User: The target is a nuclease A inhibitor family protein from Oscillatoriales.

Target sequence: MTCPNPDSTLIDTLRATVEGLYYMSETDRPFEVLQWAGQTTPLTPDRVLQWTGKPQDSPVEVRSLDDFFERLMREQDWHSDQERAIAHRFRTLFELLQQHLSNTQVYRIGEIEIDIYIVGETASGNLIALQTQSVET

Starting minibinder: QHYHMSMDMQREFLREKRAIVKELGPSEEDRTILKALREIDDLNEVEEAARQIQNPELRARILELVAEFKARVLAAQ

Structure prediction before any mutation:
């Protein structure tokens, strides 16, 4: 018997939660759920660049989970039922991340074609990342 | 008068903006303004931000696009 992955249920839940959910920018991109075999905290921009294989001089912007999700969860009076449903899906995702991950940070890597990594630590001490992309010209 | 774009209209606006940006190759200062437009669904706010663009050809092209999408929002009401 191989060692069980203590975070497999959380990973499966996150993947189900983001299925068919897209990050809208100048493109629409899905979310990928990744497990990084991270051994230590704290996270730094340099360590994230290493894990993702990005050049060490890549621009990196760090934001909180709250700041990243604020607009995604926002509902407006003129929104359709479909737009409200999408905001509710982002709220569900946000709440799962808050409930199950600690020390969360959002890394935005690059210019114009920006890779986004939402990273946090599980109760098992492992790192989970949600990855998507933004195009900003 | 409110000019709030739906998500689909915002997608189309951003794609057309991207084409203009690729054609004209804006300065870093103007690029900062252009990047901020993706977070705005109210075309009055988009217009206000676009008027700050320094390159006059780029400004005119973006303002023309705003006017086209304002007409689309009115037609959908």
């Amino acid at each position: 018997m191989t060692c069980p992955n203590p975070d497999s249920t959380l990973i499966d839940t996150l993947r189900a939660t983001v299925e068919g959910l897209y990050y809208m920018s100048e493109t629409d991109r899905p979310f990928e759920v990744l497990q990084w075999a991270g051994q230590t905290t704290p996270l730094t921009p340099d360590r994230v660049l290493q894990w993702t294989g990005k050049p060490q001089d890549s621009p990196v912007e760090v934001r909180s989970l709250d700041d990243f999700f604020e607009r995604l969860m926002r509902e407006q009076d003129w929104h359709s039922d479909q737009e409200r449903a999408i905001a509710h899906r982002f709220r569900t995702l946000f709440e799962l991340l808050q409930q199950h991950l600690s020390n969360t940070q959002v890394y935005r890597i690059g210019e114009i074609e920006i890779d986004i990594y939402i990273v946090g630590e599980t109760a098992s001490g492992n790192l989970i990342a949600l990855q998507t992309q933004s195009v900003e010209t | 008068q409110h000019y709030h774009m739906s998500m689909d209209m915002q997608r189309e606006f951003l794609r057309e903006k991207r084409a203009i940006v690729k054609e004209l190759g804006p300065s870093e200062e103007d690029r900062t303004i252009l990047k901020a437009l993706r977070e705005i669904d109210d075309l009055n706010e988009v217009e206000e931000a676009a008027r700050q663009i320094q390159n006059p050809e780029l400004r005119a092209r973006i303002l023309e696009l705003v006017a086209e999408f304002k007409a689309r929002v009115l037609a959908a009401q």

Advisor: All structures here are computer models, and every effect on binding is predicted from them rather than measured.

User: What does E39Y do? The binder's Glu39, in helix 2, rests against the target's Arg71.

Advisor: The calculation sees essentially no difference, so the parent sequence stays. Tyr39 also lies against Arg71, apparently trading one adequate contact for another.

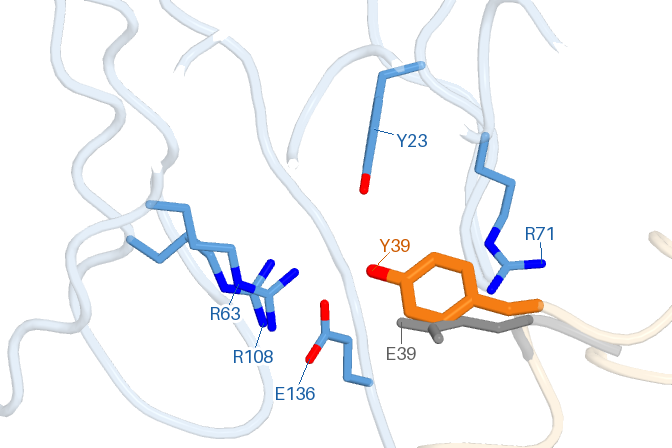
E39Y near the target's Arg71 and Glu136, with the old side chain gray, the new one orange and target residues blue. In every panel, a dashed line is a polar contact in that particular model; the discussion ignores those that don't recur across predictions.

User: And L14K/R38K? Leu14 in helix 1 touches the target's Glu26, while Arg38 in helix 2 forms a salt bridge with its Glu136 but sits near its positive Arg108.

Advisor: This mutant is disfavored. Both lysines keep the old neighbors, Glu26 and Glu136, but neither forms a salt bridge. Losing the bridge at 38 or the hydrophobic leucine could be responsible.

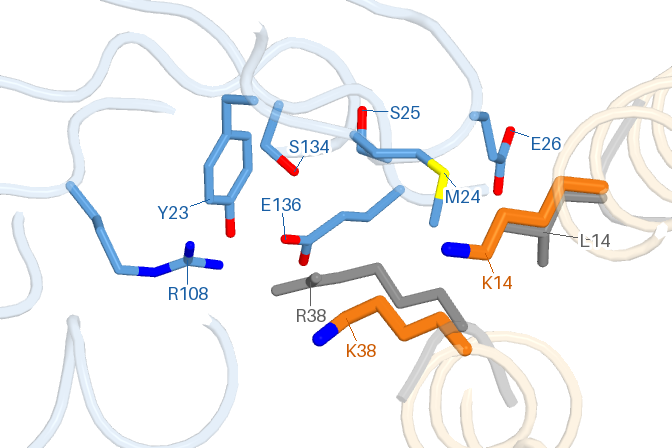
L14K/R38K with the target's Glu26, Arg108 and Glu136.

User: What about L34D/E39D? Leu34 in helix 2 grazes the target's Thr137, and Glu39 contacts Arg71.

Advisor: The calculation strongly disfavors it and finds no reliable binding arrangement. Aspartate is poor at forming helices, so two might unsettle helix 2, though their effects cannot be separated here.

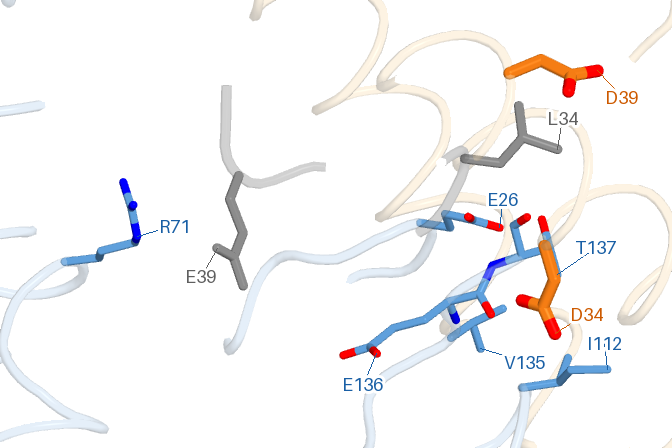
L34D/E39D overlaid on the parent's pose, with the target's Arg71, Glu136 and Thr137.

User: How does R38N fare, replacing the arginine that pairs with Glu136 near Arg108?

Advisor: It is favored and becomes the parent sequence. Asn38 hydrogen-bonds to the target's Glu26, and the binder's Lys35 takes over the salt bridge with Glu136. A small neutral side chain probably relieves repulsion from Arg108 while still offering a polar contact.

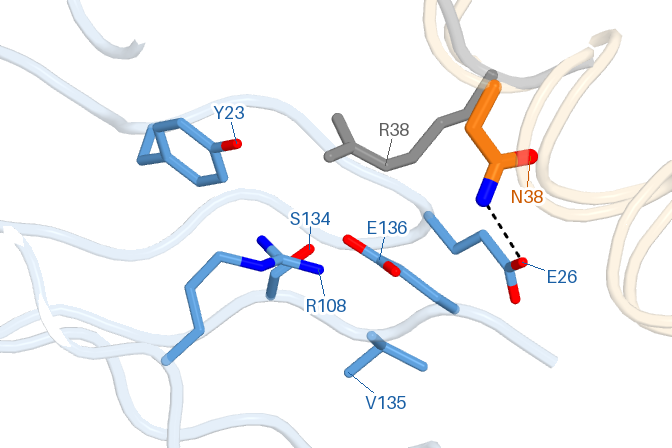
R38N with the target's Glu26, Arg108 and Glu136.

User: What happens with E39D/A60E? Glu39 now has a backbone hydrogen bond with Arg71 as well as touching it, and Ala60 in helix 4 has no lasting target contact.

Advisor: The calculation is indifferent. Asp39 swaps the hydrogen bond for a salt bridge with Arg71, Glu60 stays clear, and the binder's Met7 loses the target's Met24. Since Asp39 is tolerated here, Asp34 looks the likelier cause of the earlier setback, although the parent differs.

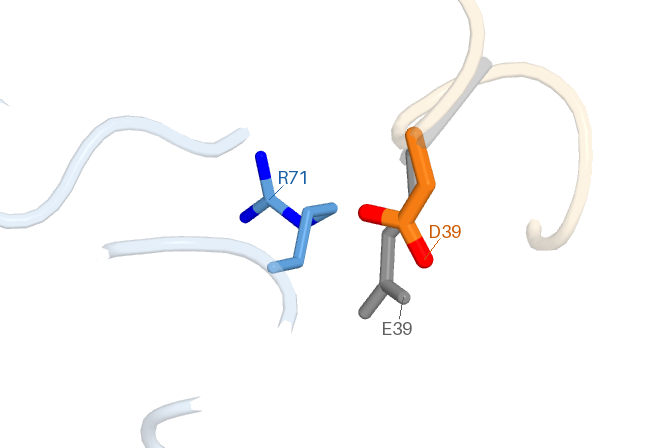
E39D beside the target's Arg71.

User: Suppose E39Y replaces that same Arg71 contact, now with Asn38 next door?

Advisor: This time the calculation favors it, and it is carried forward. Tyr39 lies against both Arg71 and Glu136 and hydrogen-bonds to the latter. The binder's Arg15 gains a salt bridge with the target's Asp28, while Lys35 loses its bridge to Glu136. Removing Arg38 may have freed Glu136 for the tyrosine hydroxyl, so a mutation's value can depend on its neighbors.

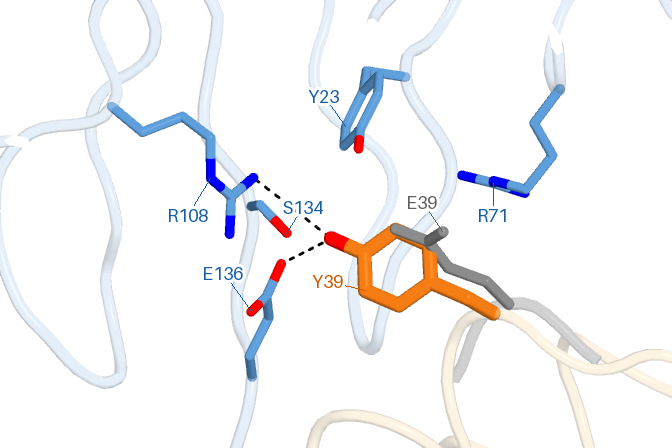
E39Y with the target's Arg71, Arg108 and Glu136.

User: What about R11E? Arg11 in helix 1 touches the target's Met24 and forms a salt bridge with Asp28.

Advisor: It is heavily disfavored, and no dependable complex emerges. Reversing the charge likely turns attraction to Asp28 into repulsion.

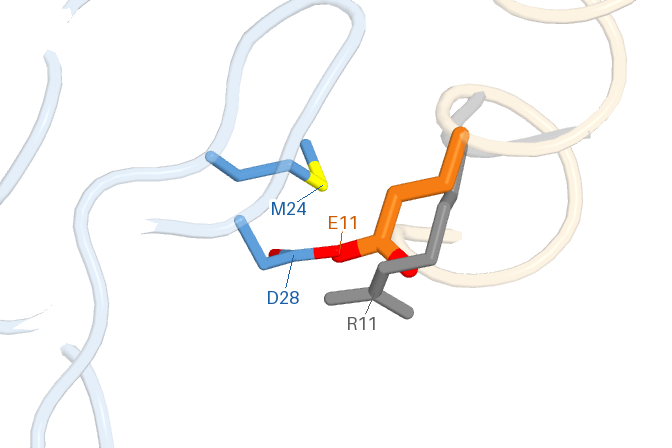
R11E overlaid on the parent's pose, with the target's Met24 and Asp28.

User: And R15H, at the other helix 1 arginine paired with Asp28?

Advisor: It comes out level with the parent sequence, which is retained. His15 hydrogen-bonds to the backbone of the target's Glu26, perhaps making up for the lost bridge.

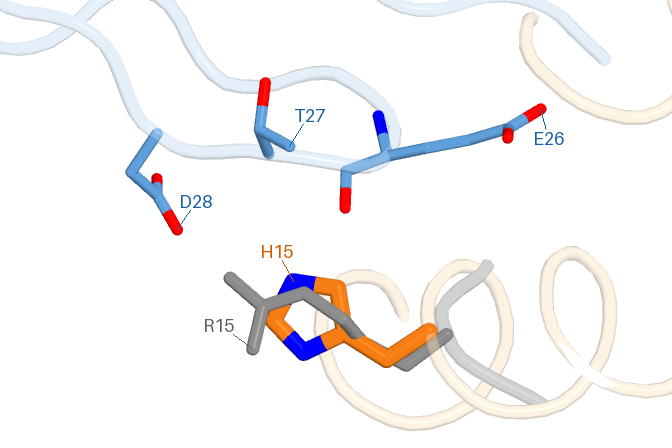
R15H with the target's Glu26, Thr27 and Asp28.

User: What does M9I/E16R do? Both sit in helix 1 without steady target contacts.

Advisor: The calculation has no preference. Neither new side chain engages the target, which probably explains why even a charge reversal passes unnoticed.

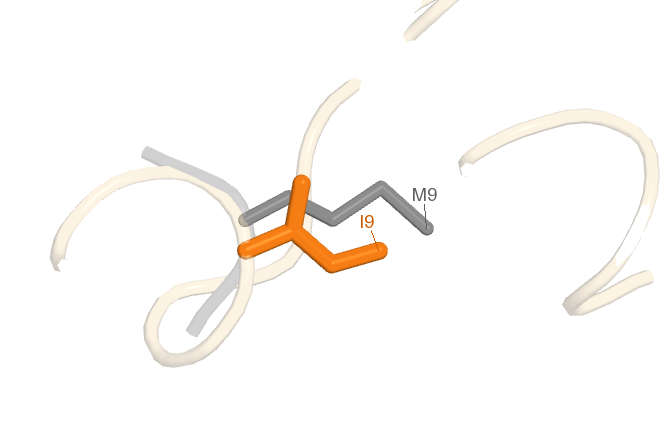
M9I, with no target residue close enough to draw.

User: How about N38H, where the asparagine hydrogen-bonds to Glu26?

Advisor: The mutant is disfavored. His38 keeps that bond, adds one to the backbone of the target's Val135 and touches Glu136, but Tyr39 stops packing against Glu136. The larger ring may crowd its neighbor, outweighing the added contacts.

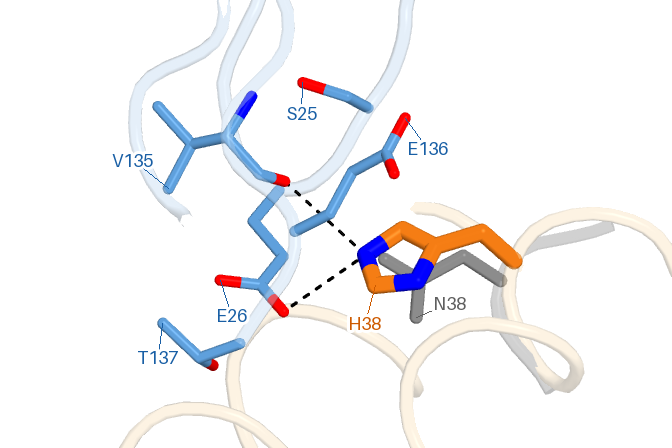
N38H with the target's Glu26, Val135 and Glu136.

User: And R11Y/D41E? Arg11 contacts Met24 and Asp28, and the binder's loop residue Asp41 brushes the target's Trp78.

Advisor: The calculation disfavors it by a wide margin. Tyr11 lies against the target's Met24, Thr27 and Asp28, and Glu41 hydrogen-bonds to its Trp78 and His79. However, both salt bridges to Asp28 disappear, as does Tyr39's packing on Glu136. Losing Arg11's charge would fit the R11E result, but Glu41 may contribute.

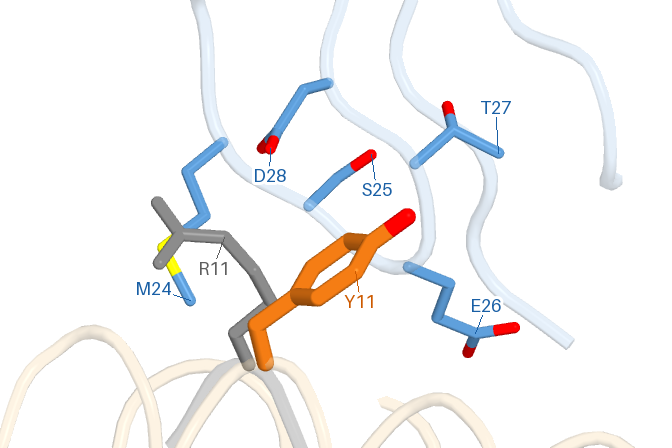
R11Y with the target's Met24, Thr27 and Asp28.

User: What about A60E alone, at that helix 4 position away from the interface?

Advisor: The prediction is essentially unchanged. Glu60 makes no lasting target contact either, so the parent sequence stands.

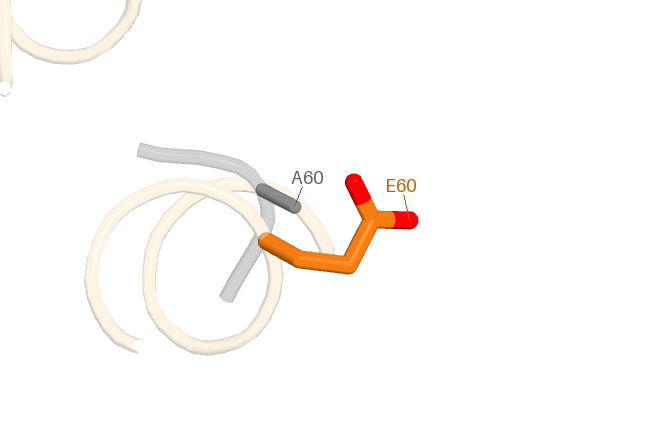
A60E, with no target residue near enough to show.

User: What happens with M7Q/L14S in helix 1? Met7 sits against the target's Glu83 and Ile86, with a backbone hydrogen bond to Glu83, and Leu14 covers its Ser25 and Glu26.

Advisor: This pair is strongly disfavored, leaving no trustworthy pose. Two hydrophobic contacts turn polar at once, which probably undermines the helix's packing on the target. Neither mutation can be singled out.

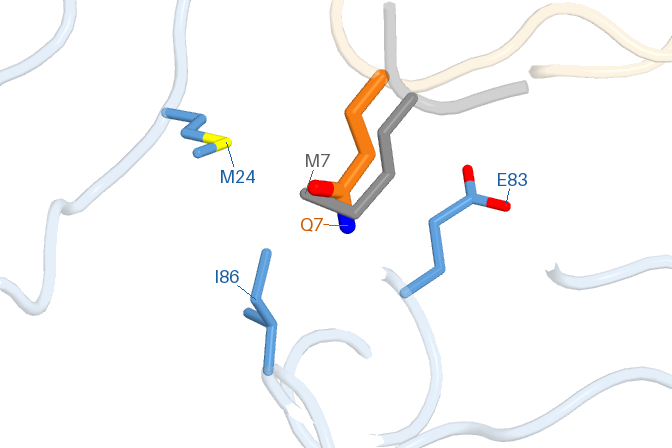
M7Q with the target's Met24, Glu83 and Ile86.

User: And K22L/E28P? The binder's Lys22 in helix 1 and Glu28 in helix 2 both lack steady target contacts.

Advisor: The calculation favors this mutant, making it the parent sequence. Leu22 just reaches Thr137, Pro28 makes no contact, and Lys35 regains its bridge to Glu136, though close to Arg108. Proline near a helix's start might steady the fold, but the contacts explain little and neither mutation can take sole credit.

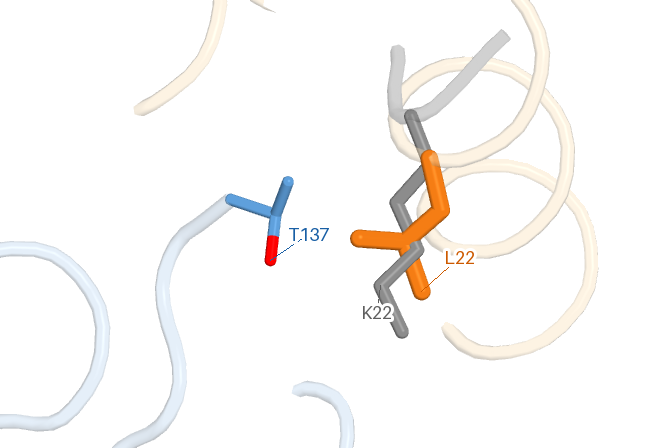
K22L beside the target's Thr137.

User: What does H2N do? His2 lies in the binder's opening loop with no consistent target contact.

Advisor: It is neither favored nor disfavored, and is not kept. Asn2 only skims Trp78, seemingly too lightly to matter.

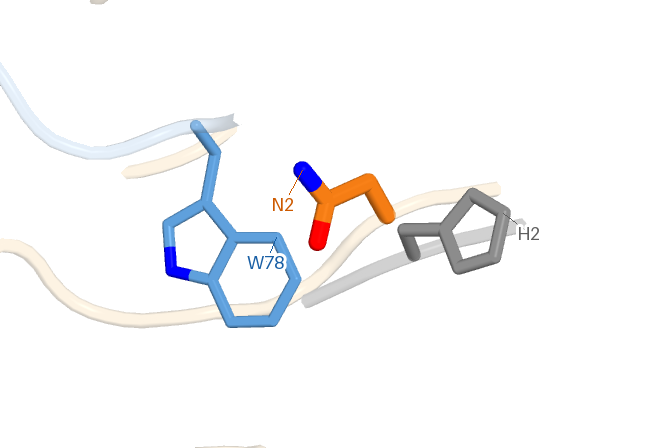
H2N near the target's Trp78.

User: How does N38W fare in place of the asparagine bonded to Glu26?

Advisor: It is sharply disfavored. Trp38 touches the target's Tyr23, Met24, Ser25, Arg71 and Glu136, and Asp41 gains a hydrogen bond to Trp78. Yet the bond from position 38 to Glu26 is gone, along with the Lys35 salt bridge and the contacts of Leu14 with Ser25 and the binder's Arg18 with Val135. As with histidine, bulk here seems to disturb neighboring interactions.

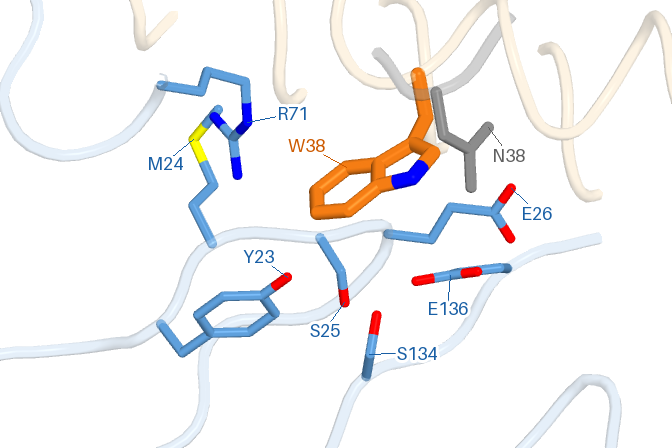
N38W with the target's Tyr23, Met24, Ser25, Glu26, Arg71 and Glu136.

User: What about K35L? Lys35 in helix 2 pairs with Glu136 while lying near Arg108.

Advisor: The calculation strongly disfavors it. Leu35 still touches Glu136 but cannot form a salt bridge, and Arg18 loses Val135. Although that bridge comes and goes among mutants, a positive charge here seems worth more than relief from Arg108.

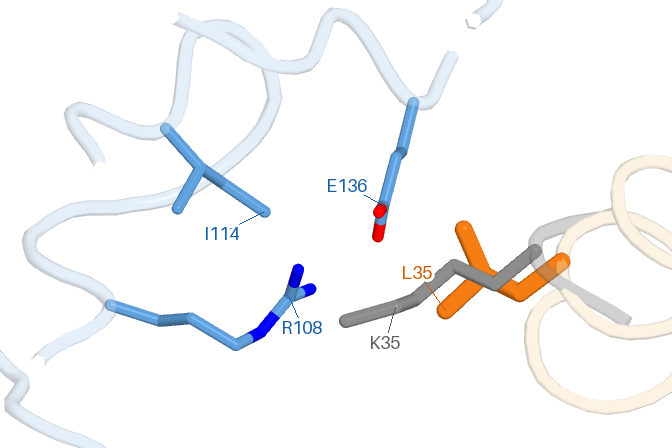
K35L with the target's Arg108, Ile114 and Glu136.

User: And D41A, at the loop aspartate that lightly touches Trp78?

Advisor: It is disfavored by a large margin. Ala41 has no steady target contact, and Arg18 again loses Val135. These small changes hardly explain the result, though aspartate may help shape the binder's loop.

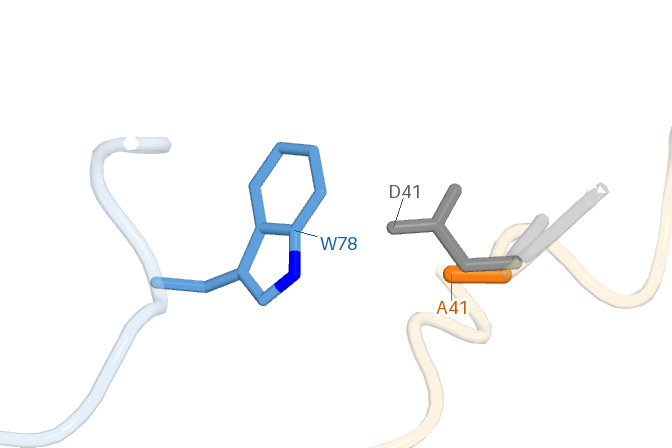
D41A near the target's Trp78.

User: Which design is best overall?

Advisor: It carries K22L/E28P/R38N/E39Y, and the calculation strongly favors it over the start, with a confidently modelled interface.

Final sequence: QHYHMSMDMQREFLREKRAIVLELGPSPEDRTILKALNYIDDLNEVEEAARQIQNPELRARILELVAEFKARVLAAQ

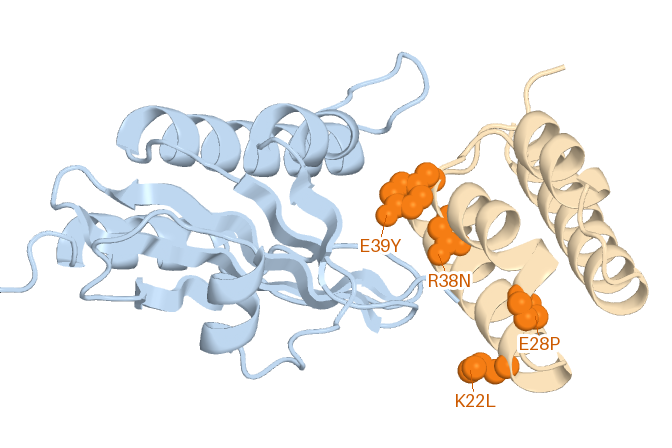
The final complex, with the target pale blue, the binder pale orange and the changed side chains as orange spheres.

User: What does this target want from a binder?

Advisor: The predictions favor a helix 1 that combines hydrophobic packing with positive charge. Met7 rests on the target's Met24, Glu83 and Ile86, and Leu14 on Ser25 and Glu26, though their importance is only seen jointly. Arg11 pairs with Asp28 and Lys17 with Glu26, while position 15 accepts arginine or histidine.

On helix 2, they favor positive Lys35 by Glu136, a small neutral hydrogen-bonding residue at 38 for Glu26 and, alongside that asparagine, Tyr39 spanning Arg71 and Glu136. Leu22 and Pro28 are favored as a pair, and Asp41 is worth keeping despite its faint contact. Positions 2, 9, 16 and 60 tolerate the changes tried.

The predictions argue against an acid at 11, bulky rings at 38, leucine at 35, alanine at 41, making 7 and 14 polar together, and probably aspartate at 34. Extra contacts appear to be of little use when they displace existing ones.